Student: The target is the flagellar protein FliT from Paenibacillus. What is its site like?

Tutor: It is mostly helical, mixing hydrophobic and charged side chains. Every structure and outcome here is computed, with no experimental confirmation.

Student: The target sequence is: MSKVEEIMNRIENVTNQMITDLESASYIDLADFVDERDQWITELLAVHESQDLVPYESRILRILEQDKLLSARMIDFKEEAQKAIQKFQAAEKYKQVYDKEYTLDSVFFNRKK

The starting minibinder is: MSILEELTEAVKNGDEEAIEEILKKAGGSARVILELLKLRYRFKDYPFLREFRKEILKEVFGIDDE

This is the structural model for those sequences.
């Protein structure tokens, strides 16, 4: 098995595994996937002058099509993470407002007419 | 500047005109390099995934992965 074929298999395998596990994947799993696959893409690009990559074009195009599913899920994760962070930040803001109102209630009673 | 370097800058900037010019003057391997670069930069606009991972781990689970 050639080095290029081995690298192509790794890119395909990690992409296929991520798609298979997509419904159960965490944010951590997706971030690790992006980093791992990018390392293999870097190795392919590093050999493009010494190795003929043209025979692999159809396999690369198939992965690009598969990425549409991953992109949709990553948008969902981004929205979910943003909502979770906003909820956490709102809870901290509510706690701060409550603590401030408790302290400021003393001040407010002094300053209220 | 190599074909890879020229294509990389064009893809990173979304410069479709530069990509077309490079493909016109380069051979068939340039198209495959372009497809690899599209694959690489498919998620370039999501560098937040690493930051989300750290932030979620820390805020939700109290874990610092550094």
């Amino acid at each position: 098995m050639s080095k290029v074929e081995e690298i192509m298999n790794r890119i395909e395998n990690v992409t296929n595994q991520m798609i298979t596990d997509l419904e159960s994947a965490s944010y951590i799993d997706l971030a690790d996937f992006v980093d791992e696959r990018d390392q293999w893409i870097t190795e392919l690009l590093a050999v493009h002058e010494s190795q003929d990559l043209v025979p692999y074009e159809s396999r690369i195009l198939r992965i690009l099509e598969q990425d549409k599913l991953l992109s949709a899920r990553m948008i969902d994760f981004k929205e979910e993470a943003q909502k979770a962070i906003q909820k956490f930040q709102a809870a901290e803001k509510y706690k701060q407002v409550y603590d401030k109102e408790y302290t400021l209630d003393s001040v407010f009673f002094n300053r209220k007419k | 500047m190599s074909i890879l370097e020229e294509l990389t800058e064009a893809v990173k900037n979304g410069d479709e005109e530069a990509i077309e010019e490079i493909l016109k003057k380069a051979g068939g391997s340039a198209r495959v390099i372009l497809e690899l670069l599209k694959l690489r930069y498919r998620f370039k606009d999501y560098p937040f995934l690493r930051e989300f991972r750290k932030e979620i781990l820390k805020e939700v689970f109290g874990i610092d992965d550094e």

Mutations are always in the binder, and the residues they touch are FliT's. Val32 touches Leu53, Val54 and Glu57, and Ile56 touches Tyr27. Is binding better after Val32→Tyr/Ile56→Tyr, or not?

Tutor: Not. It's predicted to be far worse, with no reliable placement. One or both rings may be too bulky.

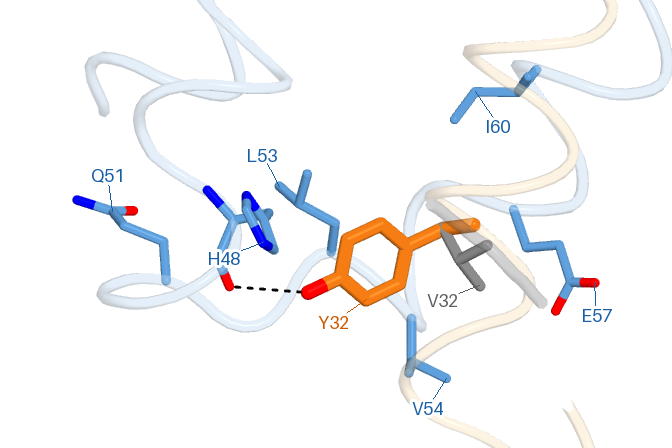
Val32→Tyr near FliT's Leu53, Val54 and Glu57, with the old side chain gray, the new orange and target residues blue. Only one of the repeated predictions is pictured each time, with dashes for its possible hydrogen bonds; the text follows the consensus of the predictions, so the two can differ.

Student: Phe43 lies against Phe33, Val34, Asp67, Leu70 and Met74. Is Phe43→Glu/Ile56→Leu a weaker or stronger partner?

Tutor: Weaker, the prediction suggests, and its position is uncertain. Burying a carboxylate among hydrophobic residues beside Asp67 is probably costly.

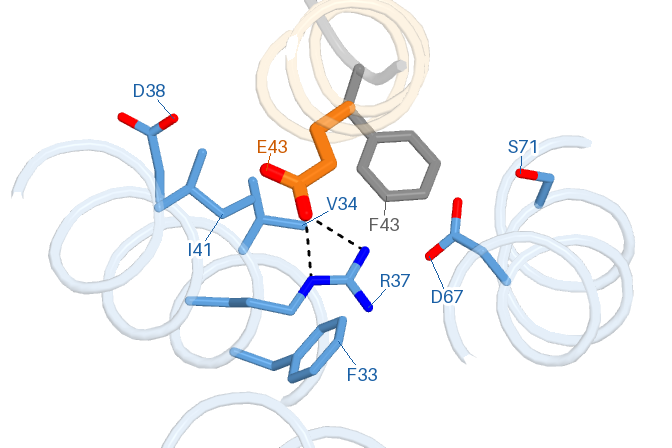
Phe43→Glu near FliT's Phe33, Val34 and Asp67.

Student: Glu35 touches Leu61 and Leu64 near acidic Glu57; Pro47 has no steady partner. Would Glu35→Leu/Pro47→Glu bind better or worse than the baseline?

Tutor: Better, as modelled, so it becomes the baseline. Leu35 meets Glu57, Ile60, Leu61 and Leu64, while Glu47 stays free. Trading repulsion for hydrophobic packing plausibly helps.

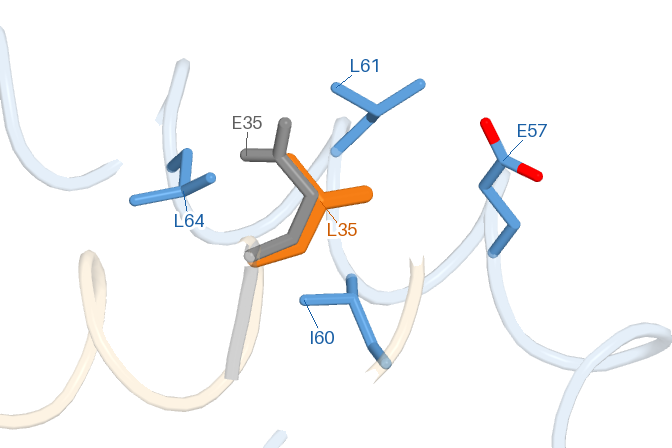
Glu35→Leu near FliT's Glu57, Ile60, Leu61 and Leu64.

Student: Ile33 touches His48; Arg40 pairs with Asp38, touches Ile41 and hydrogen-bonds to Thr42. Would you expect Ile33→Leu/Arg40→Lys to help engagement?

Tutor: Yes, it's expected to help, and both are kept. Their contacts are unchanged and don't explain the gain, though binder Leu36 now reaches Ile41.

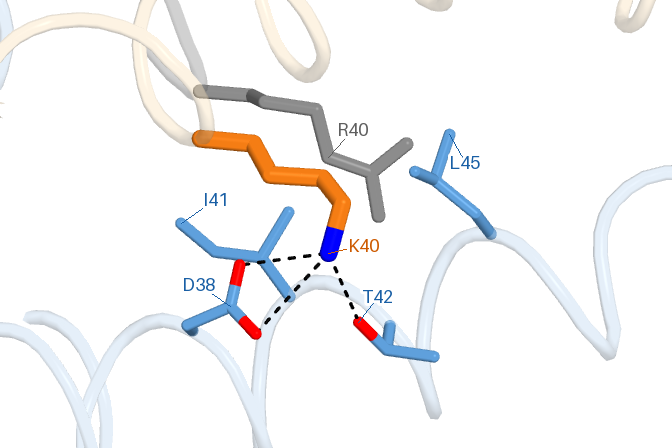
Arg40→Lys near FliT's Asp38, Ile41 and Thr42.

Student: Gly28 and Ser29 only graze Val54. Would Gly28→Pro/Ser29→Asp hurt the binder's grip?

Tutor: No, predicted binding holds about steady, and the baseline stays. Pro28 rests on Val54 while Asp29 approaches acidic Asp52, perhaps cancelling any benefit.

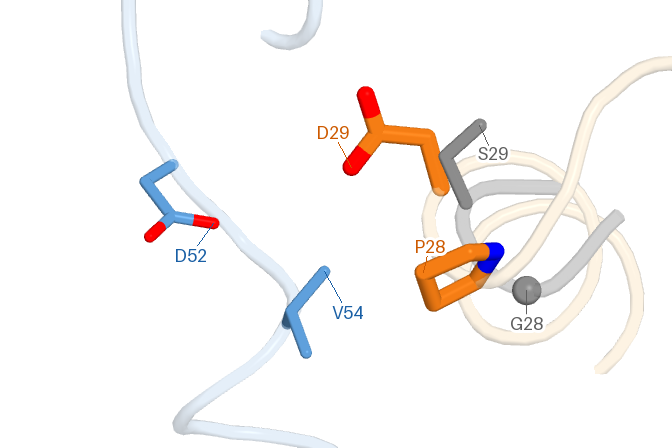
Gly28→Pro/Ser29→Asp near FliT's Asp52 and Val54.

Student: Arg42 touches Asp67 and hydrogen-bonds to Ser71; Phe52 currently has no steady contact. How does Arg42→Ser/Phe52→Glu look for binding?

Tutor: Promising: computed binding improves, and both carry forward. Ser42 hydrogen-bonds to Asp67, Glu52 stays free, and binder Leu39 gains a backbone hydrogen bond with Arg37. The small serine may let the helix settle closer.

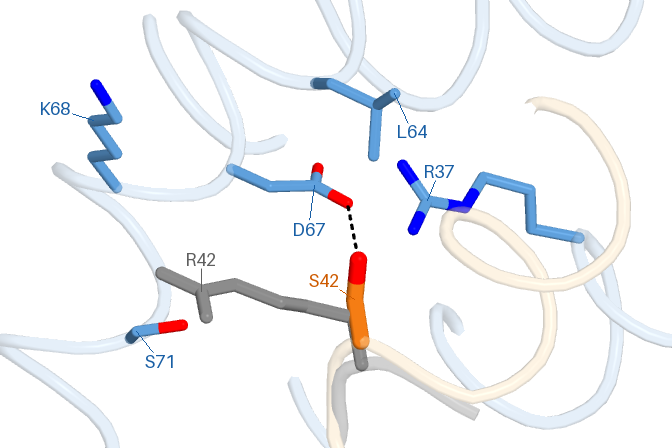
Arg42→Ser near FliT's Arg37, Asp67 and Ser71.

Student: Leu35 covers the Leu61 patch, Leu39 touches Arg37, Ile41, Ile63 and Leu64, and Lys58 has a backbone hydrogen bond with Tyr27. Is binding better after Leu35→Ala/Leu39→Phe/Lys58→Trp, or not?

Tutor: Not. It's predicted to be far worse, without a dependable arrangement. Alanine may leave a gap and the rings may crowd, but these effects can't be separated.

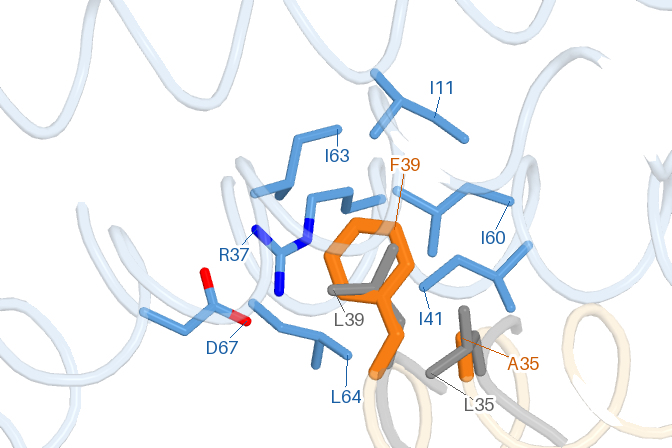
Leu35→Ala/Leu39→Phe near FliT's Ile41, Ile60, Ile63 and Leu64.

Student: Leu36 touches Leu44, Leu45 and Ile60; Phe48 touches Phe77, Lys78 and Ala81; terminal Glu66 is free. Is Leu36→Ile/Phe48→Glu/Glu66→Gln a weaker or stronger partner?

Tutor: Apparently neither in the prediction, so none is kept. The binder shifts, Ile36 retains those partners, and Gln66 stays free. Glu48's salt bridge to Lys78 may offset the lost ring.

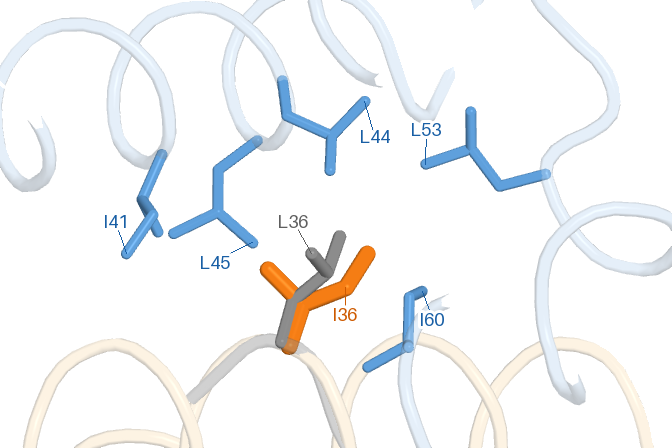
Leu36→Ile near FliT's Leu44, Leu45 and Ile60.

Student: Leu4, on the first helix, touches Leu45 and His48, and Phe43 fills its largely hydrophobic pocket. Would Leu4→His/Phe43→His bind better or worse than the baseline?

Tutor: Worse, as modelled. His4 merely brushes Leu45, and His43 hydrogen-bonds to Asp67 and Ser71. Those bonds seem not to repay the lost packing.

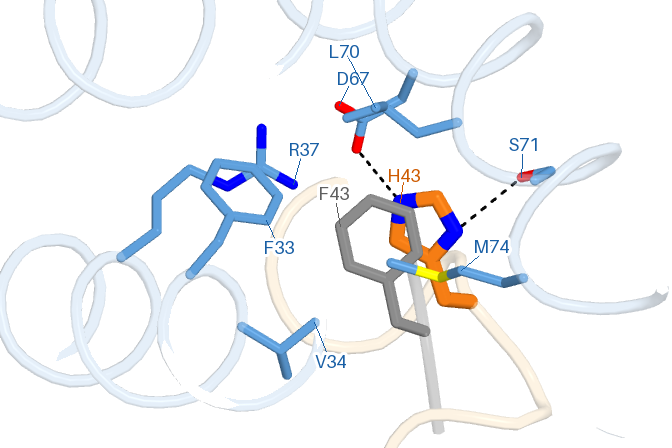
Phe43→His near FliT's Phe33, Asp67, Ser71 and Met74.

Student: Lys38 touches Leu64, Lys40 pairs with Asp38, and Lys54 pairs with Asp32 and Asp35. Would you expect Lys38→Val/Lys40→Ile/Lys54→Trp to help engagement?

Tutor: No, it's expected to hinder it greatly. Val38 keeps Leu64, Ile40 keeps only Ile41, and Trp54 meets Tyr27 and Ile28. Losing the lysines' salt bridges to this acidic stretch is a likely cause.

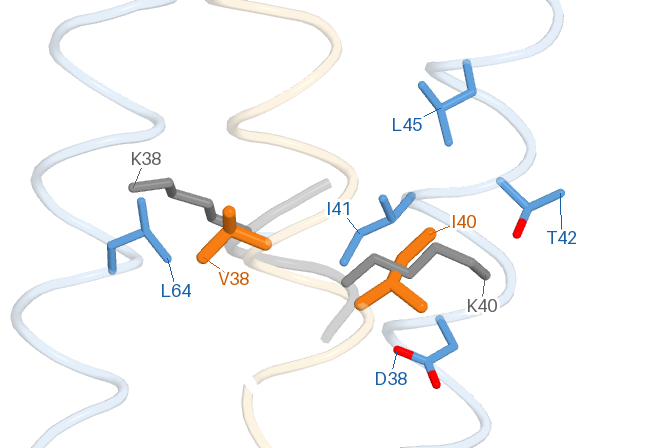
Lys38→Val/Lys40→Ile near FliT's Asp38, Ile41 and Leu64.

Student: Lys44 is free, Tyr46 touches Met74, Ile75 and Lys78, and Leu49 touches Tyr27 and Ala31. Would Lys44→Ser/Tyr46→Phe/Leu49→Phe hurt the grip?

Tutor: No, the predicted grip improves, making this the baseline. Ser44 stays free, Phe46 nestles among Tyr27, Leu30, Ala31, Val34, Met74 and Phe77, and Phe49 meets Lys78, Ala81 and Gln82. Without its hydroxyl, ring 46 probably buries more easily between FliT's helices.

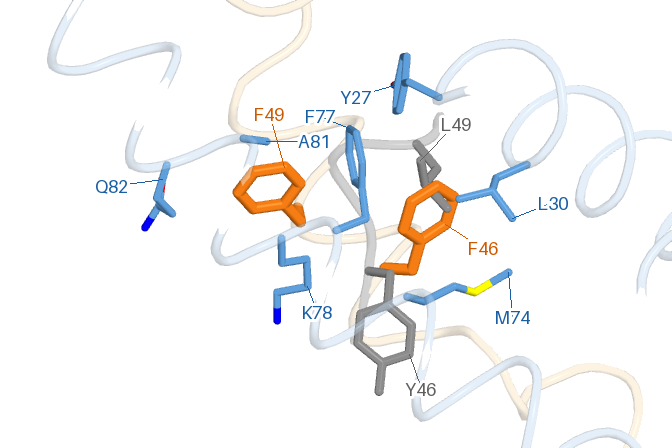
Tyr46→Phe/Leu49→Phe near FliT's Tyr27, Met74, Phe77 and Ala81.

Student: Ser42 hydrogen-bonds to Asp67, and Phe49 has those new partners. How does Ser42→Tyr/Phe49→His look?

Tutor: Poor; computed binding deteriorates sharply. Tyr42 touches Asp67 without the hydrogen bond, and His49 keeps only Lys78. Binder Leu39 loses its backbone bond, consistent with bulk at 42 holding the helix away.

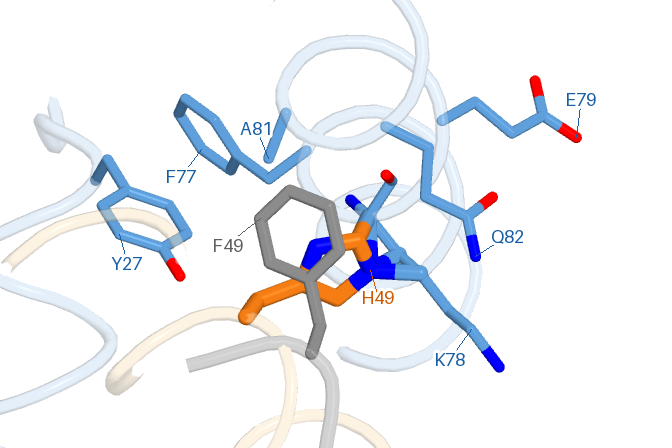
Phe49→His near FliT's Lys78, Ala81 and Gln82, with the old binder laid onto the new pose.

Student: Ile3 and Ala10, on the first helix, lack steady target contacts, and Ser29 skims Val54. Is binding better after Ile3→Val/Ala10→Leu/Ser29→Asp, or not?

Tutor: Not. It's predicted to be far worse, with no trustworthy placement. Contacts don't explain it. Asp29 is tolerated alongside Pro28, so the first-helix mutations might disturb the binder's own fold.

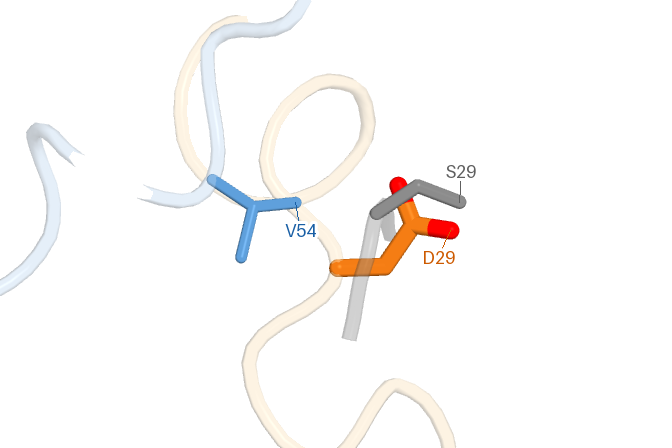
Ser29→Asp near FliT's Val54, with the variant laid onto the earlier pose.

Student: Leu35 touches Glu57, Leu61 and Leu64, and Phe43 still occupies its pocket. Is Leu35→Trp/Phe43→Thr a weaker or stronger partner?

Tutor: Much weaker, the prediction suggests. Trp35 keeps those partners and hydrogen-bonds to Glu57, but Thr43 makes no lasting contact. The vacated pocket is the likelier cause.

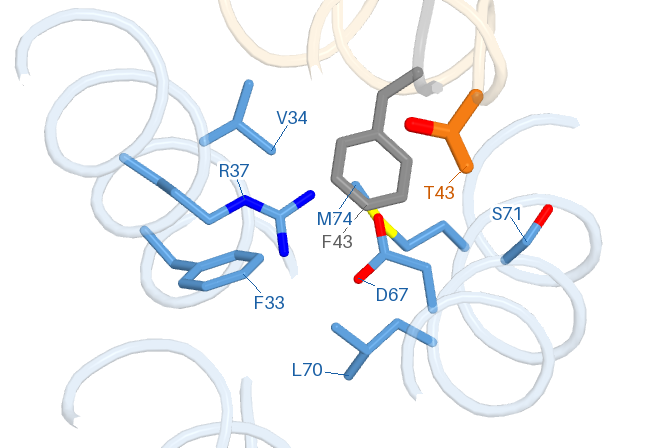
Phe43→Thr near FliT's Phe33, Val34, Leu70 and Met74.

Student: Leu36 sits against Leu44, Leu45 and Ile60, and Leu39 against Arg37, Ile41, Ile63 and Leu64. Would Leu36→Glu/Leu39→Val bind better or worse than the baseline?

Tutor: Far worse, as modelled, and no convincing complex emerges. Glutamate probably brings charge into a hydrophobic patch, while valine may fall short.

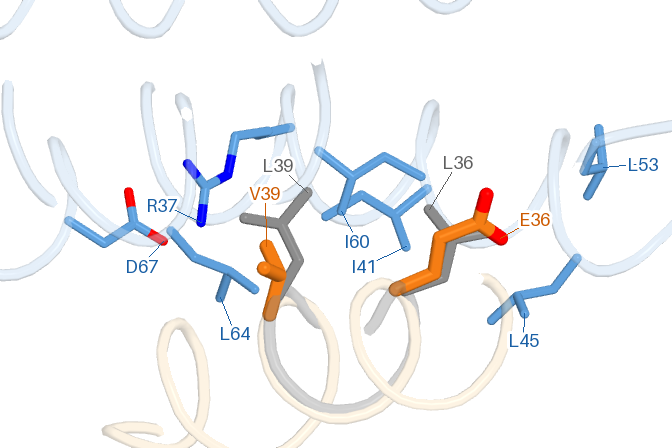
Leu36→Glu/Leu39→Val near FliT's Ile41, Leu45 and Ile60, with the variant laid onto the earlier pose.

Student: Val32 touches Leu53 and Val54, a helical turn from binder Leu36. Would you expect Val32→Ile/Leu36→Ile to help engagement?

Tutor: No, predicted engagement seems unaffected, so the baseline stands. Ile32 adds Glu57 and Ile60, Ile36 adds Leu53, and binder Leu35 loses Leu64. Similar aliphatic side chains appear interchangeable here.

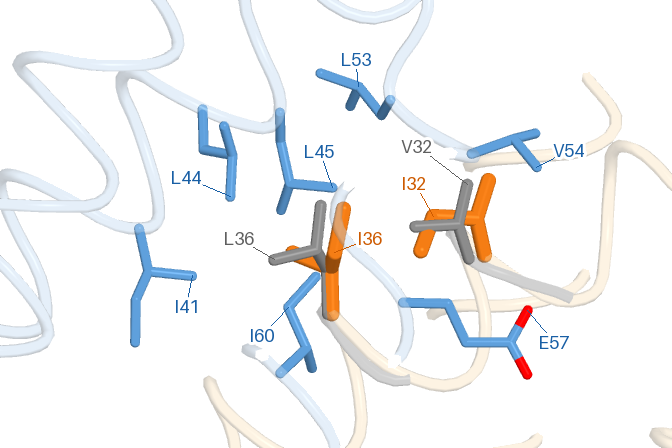
Val32→Ile/Leu36→Ile near FliT's Leu45, Leu53, Val54 and Ile60.

Student: Asp45 pairs with Lys78, and Arg53 grazes Gln82 and Ile85. Would Asp45→Ser/Arg53→Glu hurt the grip?

Tutor: Yes, it's predicted to weaken binding. Glu53 rests on Ile85, but Ser45 hardly reaches Lys78, so the missing salt bridge may matter.

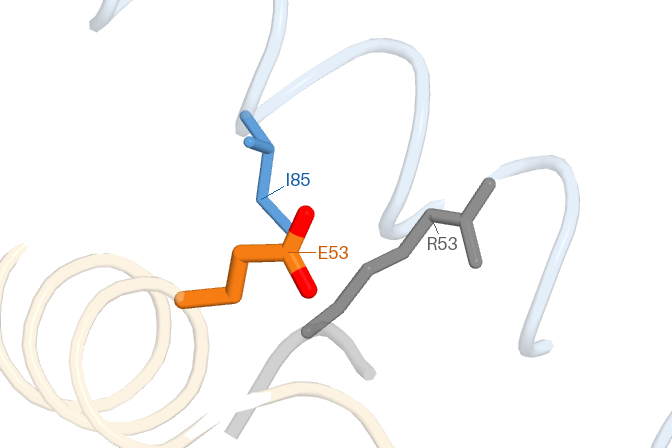
Arg53→Glu near FliT's Ile85, with the old binder laid onto the new pose.

Student: Leu33 touches His48, and Glu47 touches Val34 near acidic Asp35. How does Leu33→Ile/Glu47→Leu look?

Tutor: Poor; computed binding deteriorates. Ile33 keeps His48, and Leu47 keeps Val34 without the repulsion, so local contacts don't explain it. Packing lost elsewhere, including binder Phe49's against Gln82, might contribute.

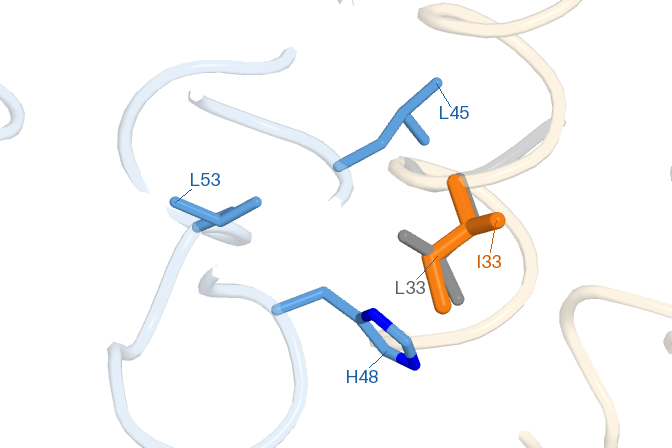
Leu33→Ile near FliT's Leu45, His48 and Leu53.

Student: Which design is best overall?

Tutor: The one from round eleven, predicted to bind far better than the start, with a confidently modelled interface. It carries Ile33→Leu/Glu35→Leu/Arg40→Lys/Arg42→Ser/Lys44→Ser/Tyr46→Phe/Pro47→Glu/Leu49→Phe/Phe52→Glu.

Its sequence is: MSILEELTEAVKNGDEEAIEEILKKAGGSARVLLLLLKLKYSFSDFEFFREERKEILKEVFGIDDE

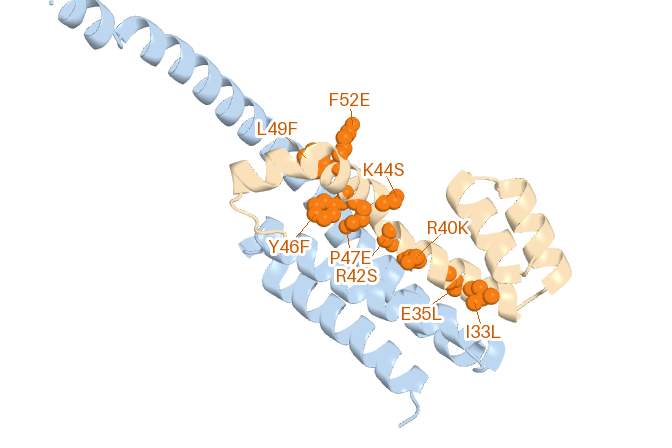
The final complex, with FliT pale blue, the binder pale orange and mutated side chains as orange spheres.

Student: So what does FliT want from a binder?

Tutor: Mutations come in groups here, so individual roles are inferred. The predictions favor a long third helix with a hydrophobic face: medium aliphatic side chains at binder positions 32, 35, 36 and 39, and phenylalanines at 43, 46 and 49. Around that face, they favor small, polar Ser42 by FliT's Asp67, positive Lys40 by its Asp38, and negative Asp45 by its Lys78. They disfavor charge at 36, polar replacements at 43, bulk at 42, and stripping away the flanking salt bridges.